A tryptophan on a β-strand, flanked by aliphatic side chains and a histidine, is the landmark of this site on the DUF3892 domain-containing protein from Limimaricola.

Target sequence: MAIKGQIECIRKRDRDSPWDRISHVGGVHPDGTRWKMTQERAVHLMEEGGGFYVTVSGKAAWCEVAIGPQGNKYIKTAEDGDLPNNLLDLPECS

The starting design is a 63-residue minibinder that meets the target with its second helix and the loop that follows.

Starting sequence: HNYIIDYKKVRKYRRLIKKKTKEVEDAIREGKSDEKVMKLKLELYAKEFDLFYALNPWLFNPN

Folding the sequences together gives this model.
Amino acid sequence: MAIKGQIECIRKRDRDSPWDRISHVGGVHPDGTRWKMTQERAVHLMEEGGGFYVTVSGKAAWCEVAIGPQGNKYIKTAEDGDLPNNLLDLPECS
Amino acid sequence: HNYIIDYKKVRKYRRLIKKKTKEVEDAIREGKSDEKVMKLKLELYAKEFDLFYALNPWLFNPN
């Protein structure tokens, strides 16, 4: 089963590395229980066929795996055109 | 790291996923708006994610 998870929050690393700012992604289950996982685990799930998305104005903005200047994999929103990475505007996970 | 699978919750989520899947299919067949269909799809995705979480708790909350 290929999952499709909603990202509602992130945790950030040292901001001196913009392609490596995200350490974790997370969200809230419908029953109020919180979840969180490392970005590396989320990338792994995406590489196995899973999906993650954020909700923008009631619509899904899907994520993709990108490669930073030093070859590191990270998560960004996939945009029609060259829109900014919306993940960085999400609130911090508790 | 002994995670216990709540099989009662798993059975509930499988049933709800089947029901929500039919709702999405019905909405498409009935020609509902793209907005209505997307809302139902997002609800289905959320329930499928709940099932995945219930079956794989060790992948979450790494602390």

All structures and changes in binding described here come from computation, not experiment. Each variant is compared with the parent sequence, meaning the best design so far, and every edit is on the binder.

## Variant 1

What does Tyr45Gln, in the second helix, do to binding?

Prediction: The variant is expected to be a much weaker binder. Tyr45 lies against the target's Lys4, Tyr53 and Trp62, and with glutamine the binder cannot be placed reliably. A flexible amide is probably a poor substitute for a ring on this aromatic patch.

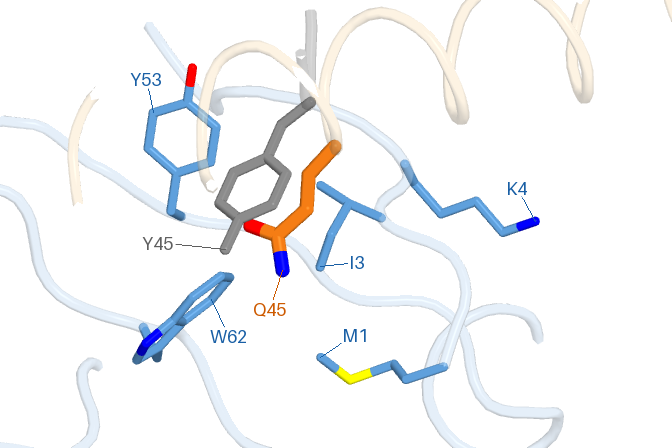
Tyr45Gln, with the old side chain gray, the new one orange and target residues, including Lys4, Tyr53 and Trp62, blue. Each close-up shows one of several predicted models, with close polar atoms joined by dashes; the description keeps to bonds found in a majority of the models.

## Variant 2

How does the helix fare with Leu42Val and Phe49Leu?

Prediction: The pair is computed to be highly unfavorable. Leu42 rests on target Tyr53, and Phe49 nestles among target Ile3, Gly5, His29 and Trp35. The variant has no convincing bound structure, perhaps because smaller side chains leave gaps, though either edit could be responsible.

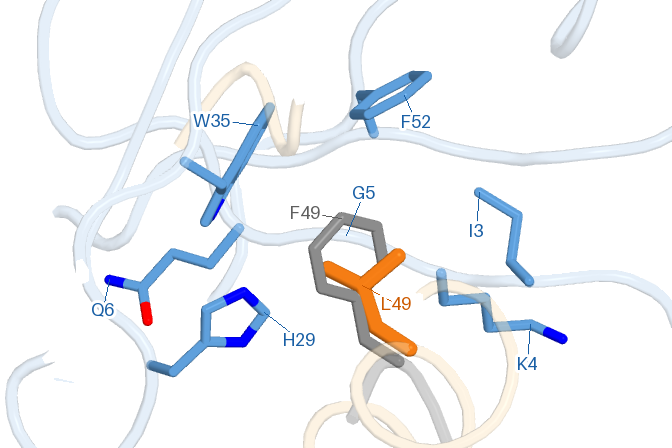
Phe49Leu, overlaid on the parent's pose, near target Ile3, Gly5, His29 and Trp35.

## Variant 3

What follows from Asn61Asp in the terminal loop?

Prediction: Predicted affinity rises sharply. Asn61 makes a backbone-to-backbone hydrogen bond with target Lys36. Aspartate keeps it, packs against that lysine, and adds a hydrogen bond to target His24 and a salt bridge to target Arg41. A negative charge seems to suit this basic patch, and the edit enters the parent sequence.

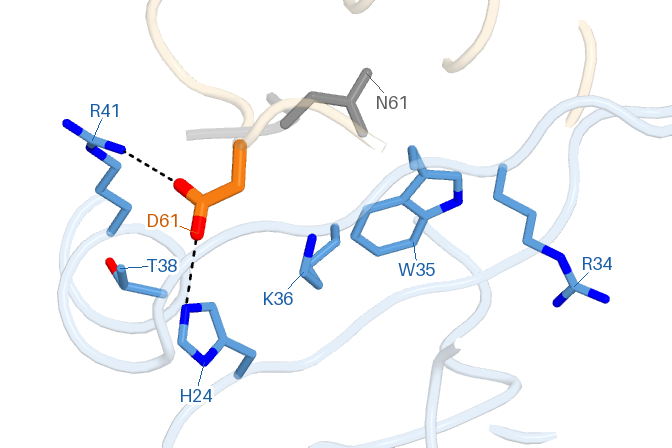
Asn61Asp beside target His24, Lys36 and Arg41.

## Variant 4

What is the effect of Phe49Met in the helix?

Prediction: It is predicted to be strongly deleterious. The ring's contacts with target Ile3, Gly5, His29 and Trp35 give way to an uncertain binding mode. Methionine is also hydrophobic, so the flat, rigid shape probably matters.

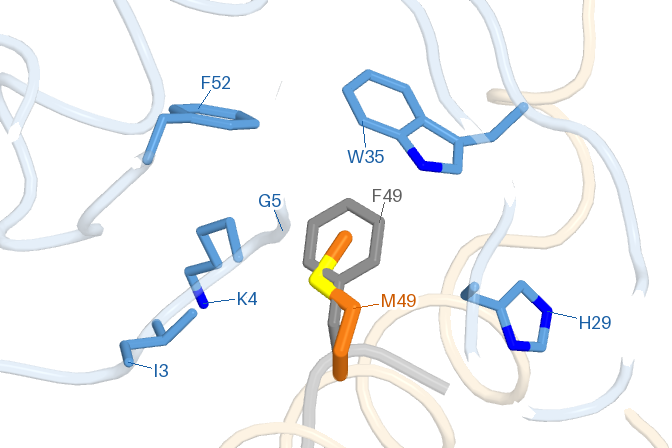
Phe49Met among target Ile3, Gly5, His29 and Trp35.

## Variant 5

What if Glu48Asp in the helix accompanies Phe60Trp in the loop?

Prediction: This variant comes out far behind in the prediction, with no dependable placement. In the parent, Glu48 only grazes target Min1's position at the chain start, Met1, while Phe60 sits against target Trp35 and Met37. Tryptophan may be too bulky, or aspartate may weaken the helix; the effects are not separated.

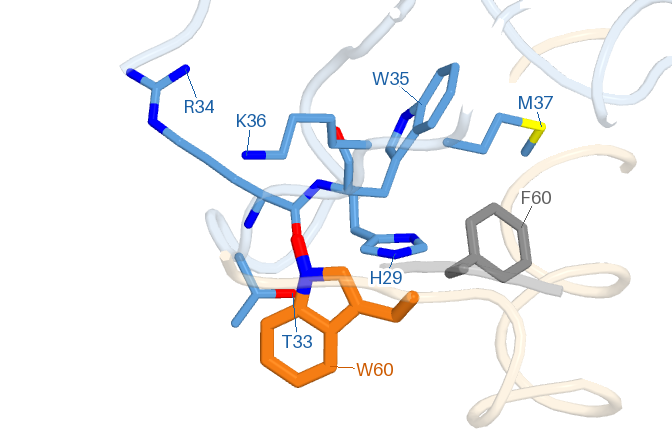
Phe60Trp near target Trp35, Lys36 and Met37.

## Variant 6

How do Tyr45Phe in the helix and Leu59Lys in the loop compare with the parent sequence?

Prediction: A much weaker binder is expected, and its position is unresolved. One edit removes the hydroxyl from the ring lying on target Lys4, Tyr53 and Trp62. The other puts a positive charge where leucine brushes target Met37, Arg41 and Leu45. Either the missing hydroxyl or repulsion from the arginine could contribute.

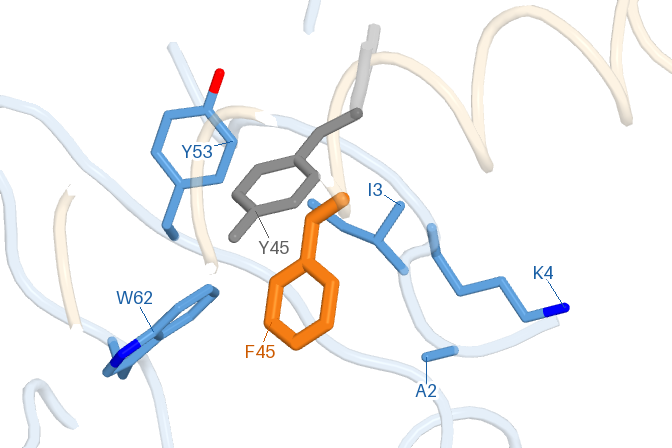
Tyr45Phe beside target Lys4, Tyr53 and Trp62.

## Variant 7

What happens when the loop takes Leu59Ile and Pro62Ile?

Prediction: Predicted affinity falls. Ile59 settles against target Arg41, which leucine only skims, but Ile62 makes no lasting contact where proline lightly meets target Lys36. Losing proline's rigidity may loosen the loop, although neither edit is tested alone.

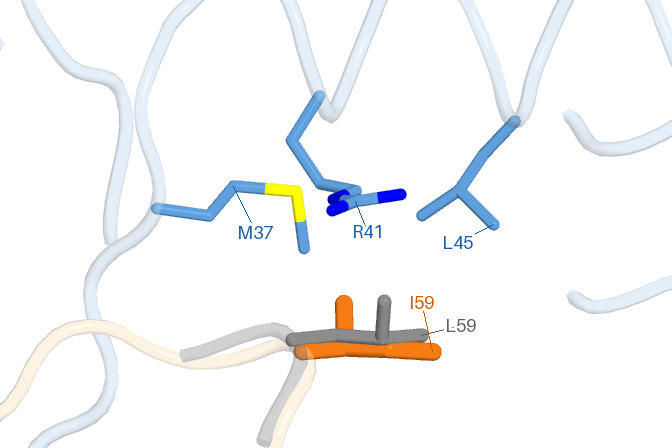
Leu59Ile near target Met37, Arg41 and Leu45.

## Variant 8

What does the charge reversal Glu48Lys do in the helix?

Prediction: It is computed to be very unfavorable. Glu48 has only a glancing contact with target Met1, yet with lysine no reliable complex emerges. The contacts do not explain so large an effect.

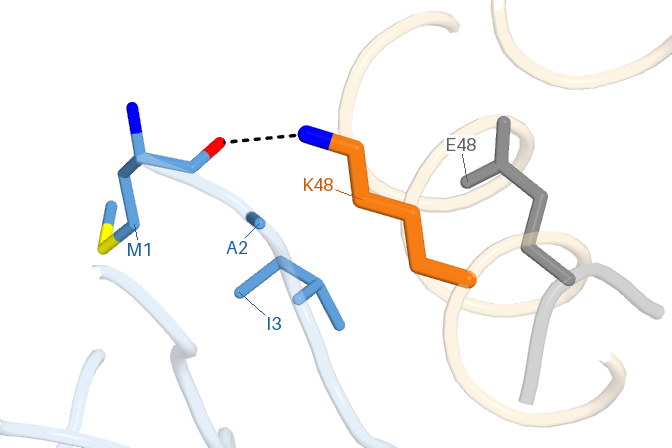
Glu48Lys near target Met1, Ala2 and Ile3.

## Variant 9

How does a small, uncharged side chain fare there, in Glu48Ser?

Prediction: Predicted affinity drops steeply, and the binding mode is again uncertain. Aspartate, lysine and serine have now all appeared in poorly ranked variants. Since glutamate scarcely reaches target Met1, its role may lie in supporting the binder's own helix.

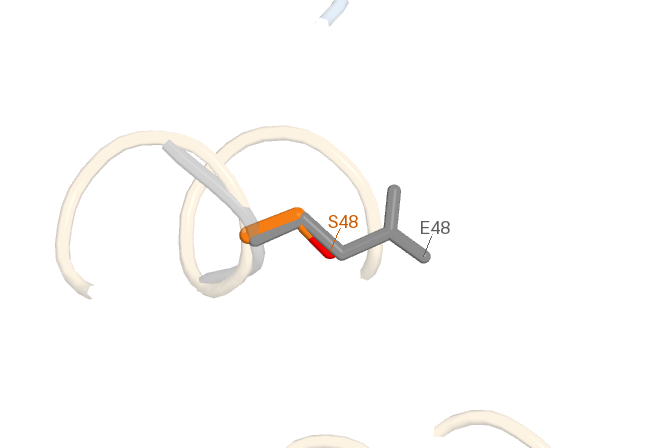
Glu48Ser, overlaid on the parent's pose, with no target residue close enough to draw.

## Variant 10

What comes of Tyr45Leu in the helix?

Prediction: The edit is predicted to be severely deleterious. Tyrosine's fit against target Lys4, Tyr53 and Trp62 is replaced by no clear arrangement. Together with the glutamine and phenylalanine variants, this suggests that the patch prefers tyrosine's full shape over hydrophobicity or polarity alone.

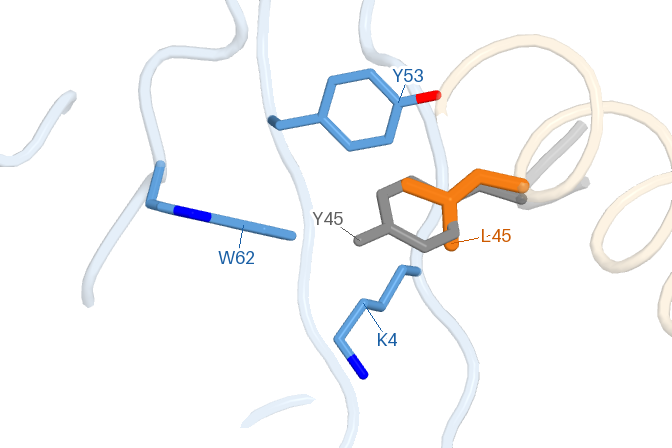
Tyr45Leu beside target Lys4, Tyr53 and Trp62.

## Variant 11

What if two acids are lengthened, with Asp50Glu in the helix and Asp61Glu in the loop?

Prediction: The variant is expected to be a much stronger binder. Glu50 keeps the hydrogen bond to target His29 and adds packing against His29 and Pro30. Glu61 gives up the hydrogen bond to target His24 and the salt bridge to Arg41, but lies along target His24, Lys36 and Met37 with its backbone bond intact. The longer side chains may bury more surface, though neither can be credited alone. Both edits are carried forward.

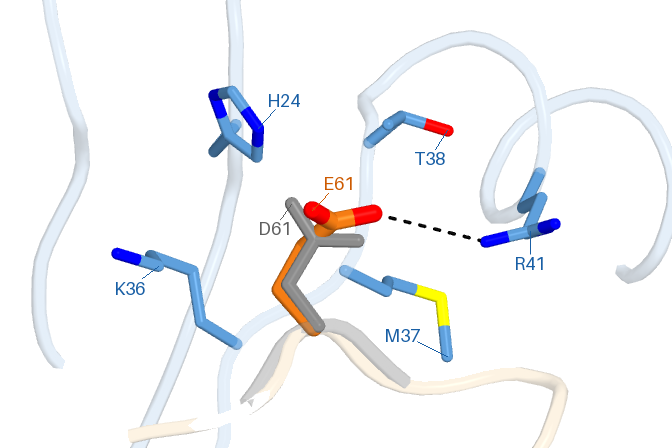
Asp61Glu among target His24, Lys36, Met37 and Arg41.

## Variant 12

How does the helix respond to Phe49Thr?

Prediction: It lands far behind the parent sequence in the prediction. Phe49 covers target Ile3, Gly5 and Trp35, whereas the threonine variant finds no trustworthy fit. As with leucine and methionine, the likely cost is a missing ring over the space that glycine leaves open.

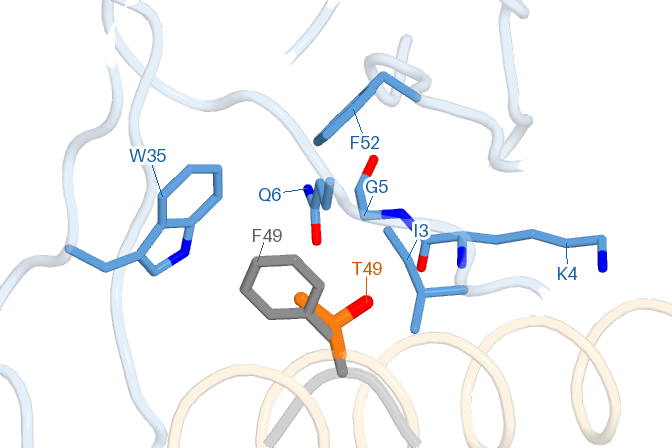
Phe49Thr, overlaid on the parent's pose, near target Ile3, Gly5 and Trp35.

## Variant 13

What does Phe60Ser do in the loop?

Prediction: The change is computed to be strongly unfavorable, leaving the complex ill-defined. Serine is presumably too small and polar to cover target Trp35 and Met37 as phenylalanine does.

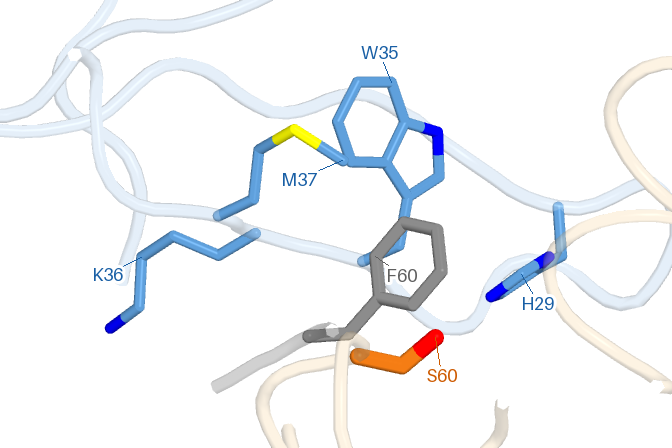
Phe60Ser, overlaid on the parent's pose, near target Trp35 and Met37.

## Variant 14

What is the effect of Phe52Gln in the binder's helix?

Prediction: Predicted affinity falls a long way. Phenylalanine spans target Ile3 and Leu45, while glutamine meets Met1 and Ile3 and loses Leu45. A polar amide probably suits this aliphatic surface poorly.

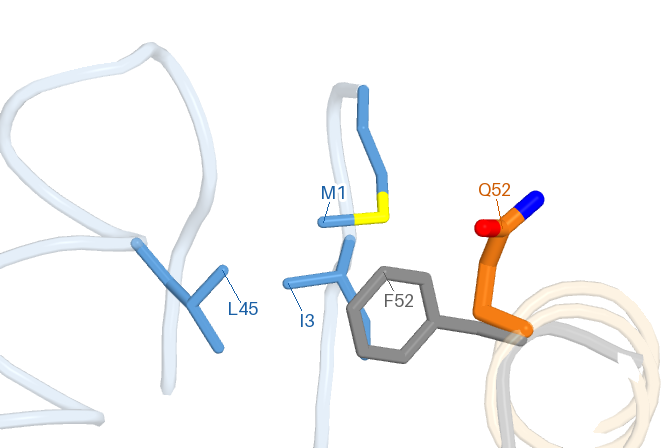
Phe52Gln beside target Met1, Ile3 and Leu45.

## Variant 15

How does the neighboring edit, Tyr53Ile, fare?

Prediction: It is predicted to be about neutral and is not kept. Isoleucine touches target His29 and Trp35 just as tyrosine does, so a ring seems dispensable here. Elsewhere, binder Phe49 gains contact with target Phe52, and binder Glu61 loses target Met37.

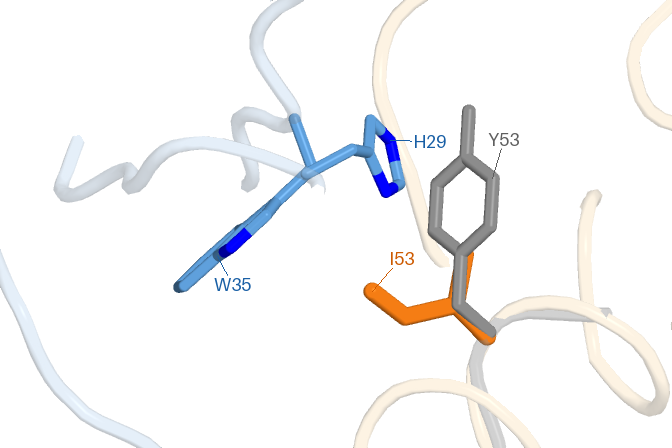
Tyr53Ile against target His29 and Trp35.

## Variant 16

What follows from Glu50His and Ala54Leu in the helix?

Prediction: The pair comes out ahead in the prediction and joins the parent sequence. His50 keeps glutamate's contacts with target His29 and Pro30, and also hydrogen-bonds to and leans on target Asp31. Binder Ala46 now meets target Pro30, and binder Phe49 gains target His29 and Phe52. Position 54 has no persistent contact before or after, so histidine's fit to the target loop is a plausible cause, but leucine could help indirectly.

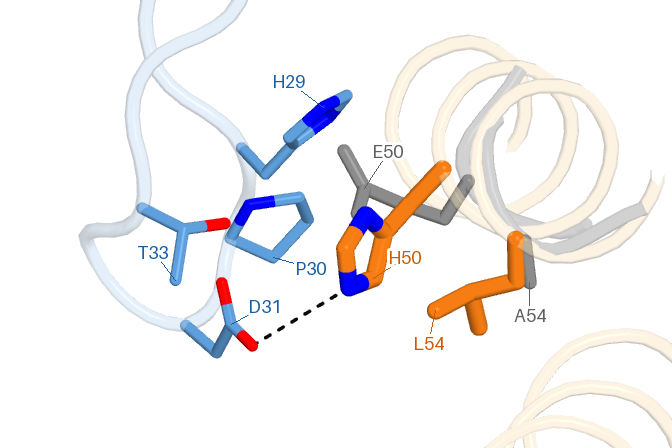
Glu50His and Ala54Leu near target His29, Pro30, Asp31 and Thr33.

## Variant 17

What happens with His50Ser in the helix and Phe60Tyr in the loop?

Prediction: The variant is expected to be a weaker binder. Ser50 still bonds to target His29 but loses Pro30 and Asp31. Tyr60 retains the contacts with target Trp35 and Met37, and binder Tyr53 picks up target Thr33. Serine's shorter reach may be the cost, though tyrosine's added hydroxyl cannot be excluded.

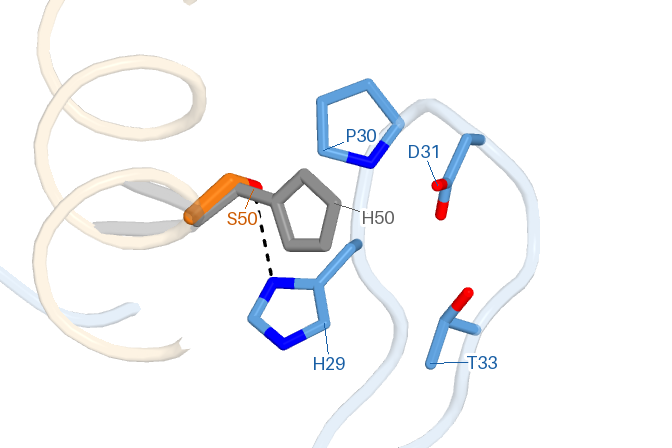
His50Ser near target His29, Pro30 and Asp31.

## What the target wants

The best design is variant 16, which differs from the start by Asp50His, Ala54Leu and Asn61Glu. It is predicted to bind far more strongly than the start, with a confidently modelled interface.

Final sequence: HNYIIDYKKVRKYRRLIKKKTKEVEDAIREGKSDEKVMKLKLELYAKEFHLFYLLNPWLFEPN

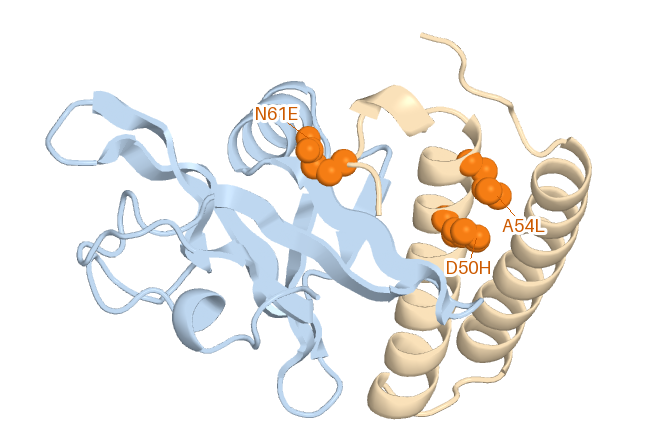
The final complex, with the target pale blue, the binder pale orange and side chains that differ from the start as orange spheres.

The predictions favor an aromatic core on the binder: Tyr45 against target Lys4, Tyr53 and Trp62; Phe49 over target Ile3, Gly5 and Trp35; Phe52 across target Ile3 and Leu45; and Phe60 on target Trp35 and Met37. Binder position 53 accepts either tyrosine or isoleucine.

Around that core, they favor polar side chains long enough to pack as well. Binder position 50 does best in the design where histidine reaches the target loop from His29 to Asp31. Position 61 favors an acid near target His24 and Lys36, with its backbone hydrogen bond preserved.

The predictions argue against smaller or polar replacements for the core rings, and against changing binder Glu48 despite its slight contact. Edits to binder Leu42, Leu59 and Pro62, and larger rings at position 60, also call for caution, although each appears only alongside another edit.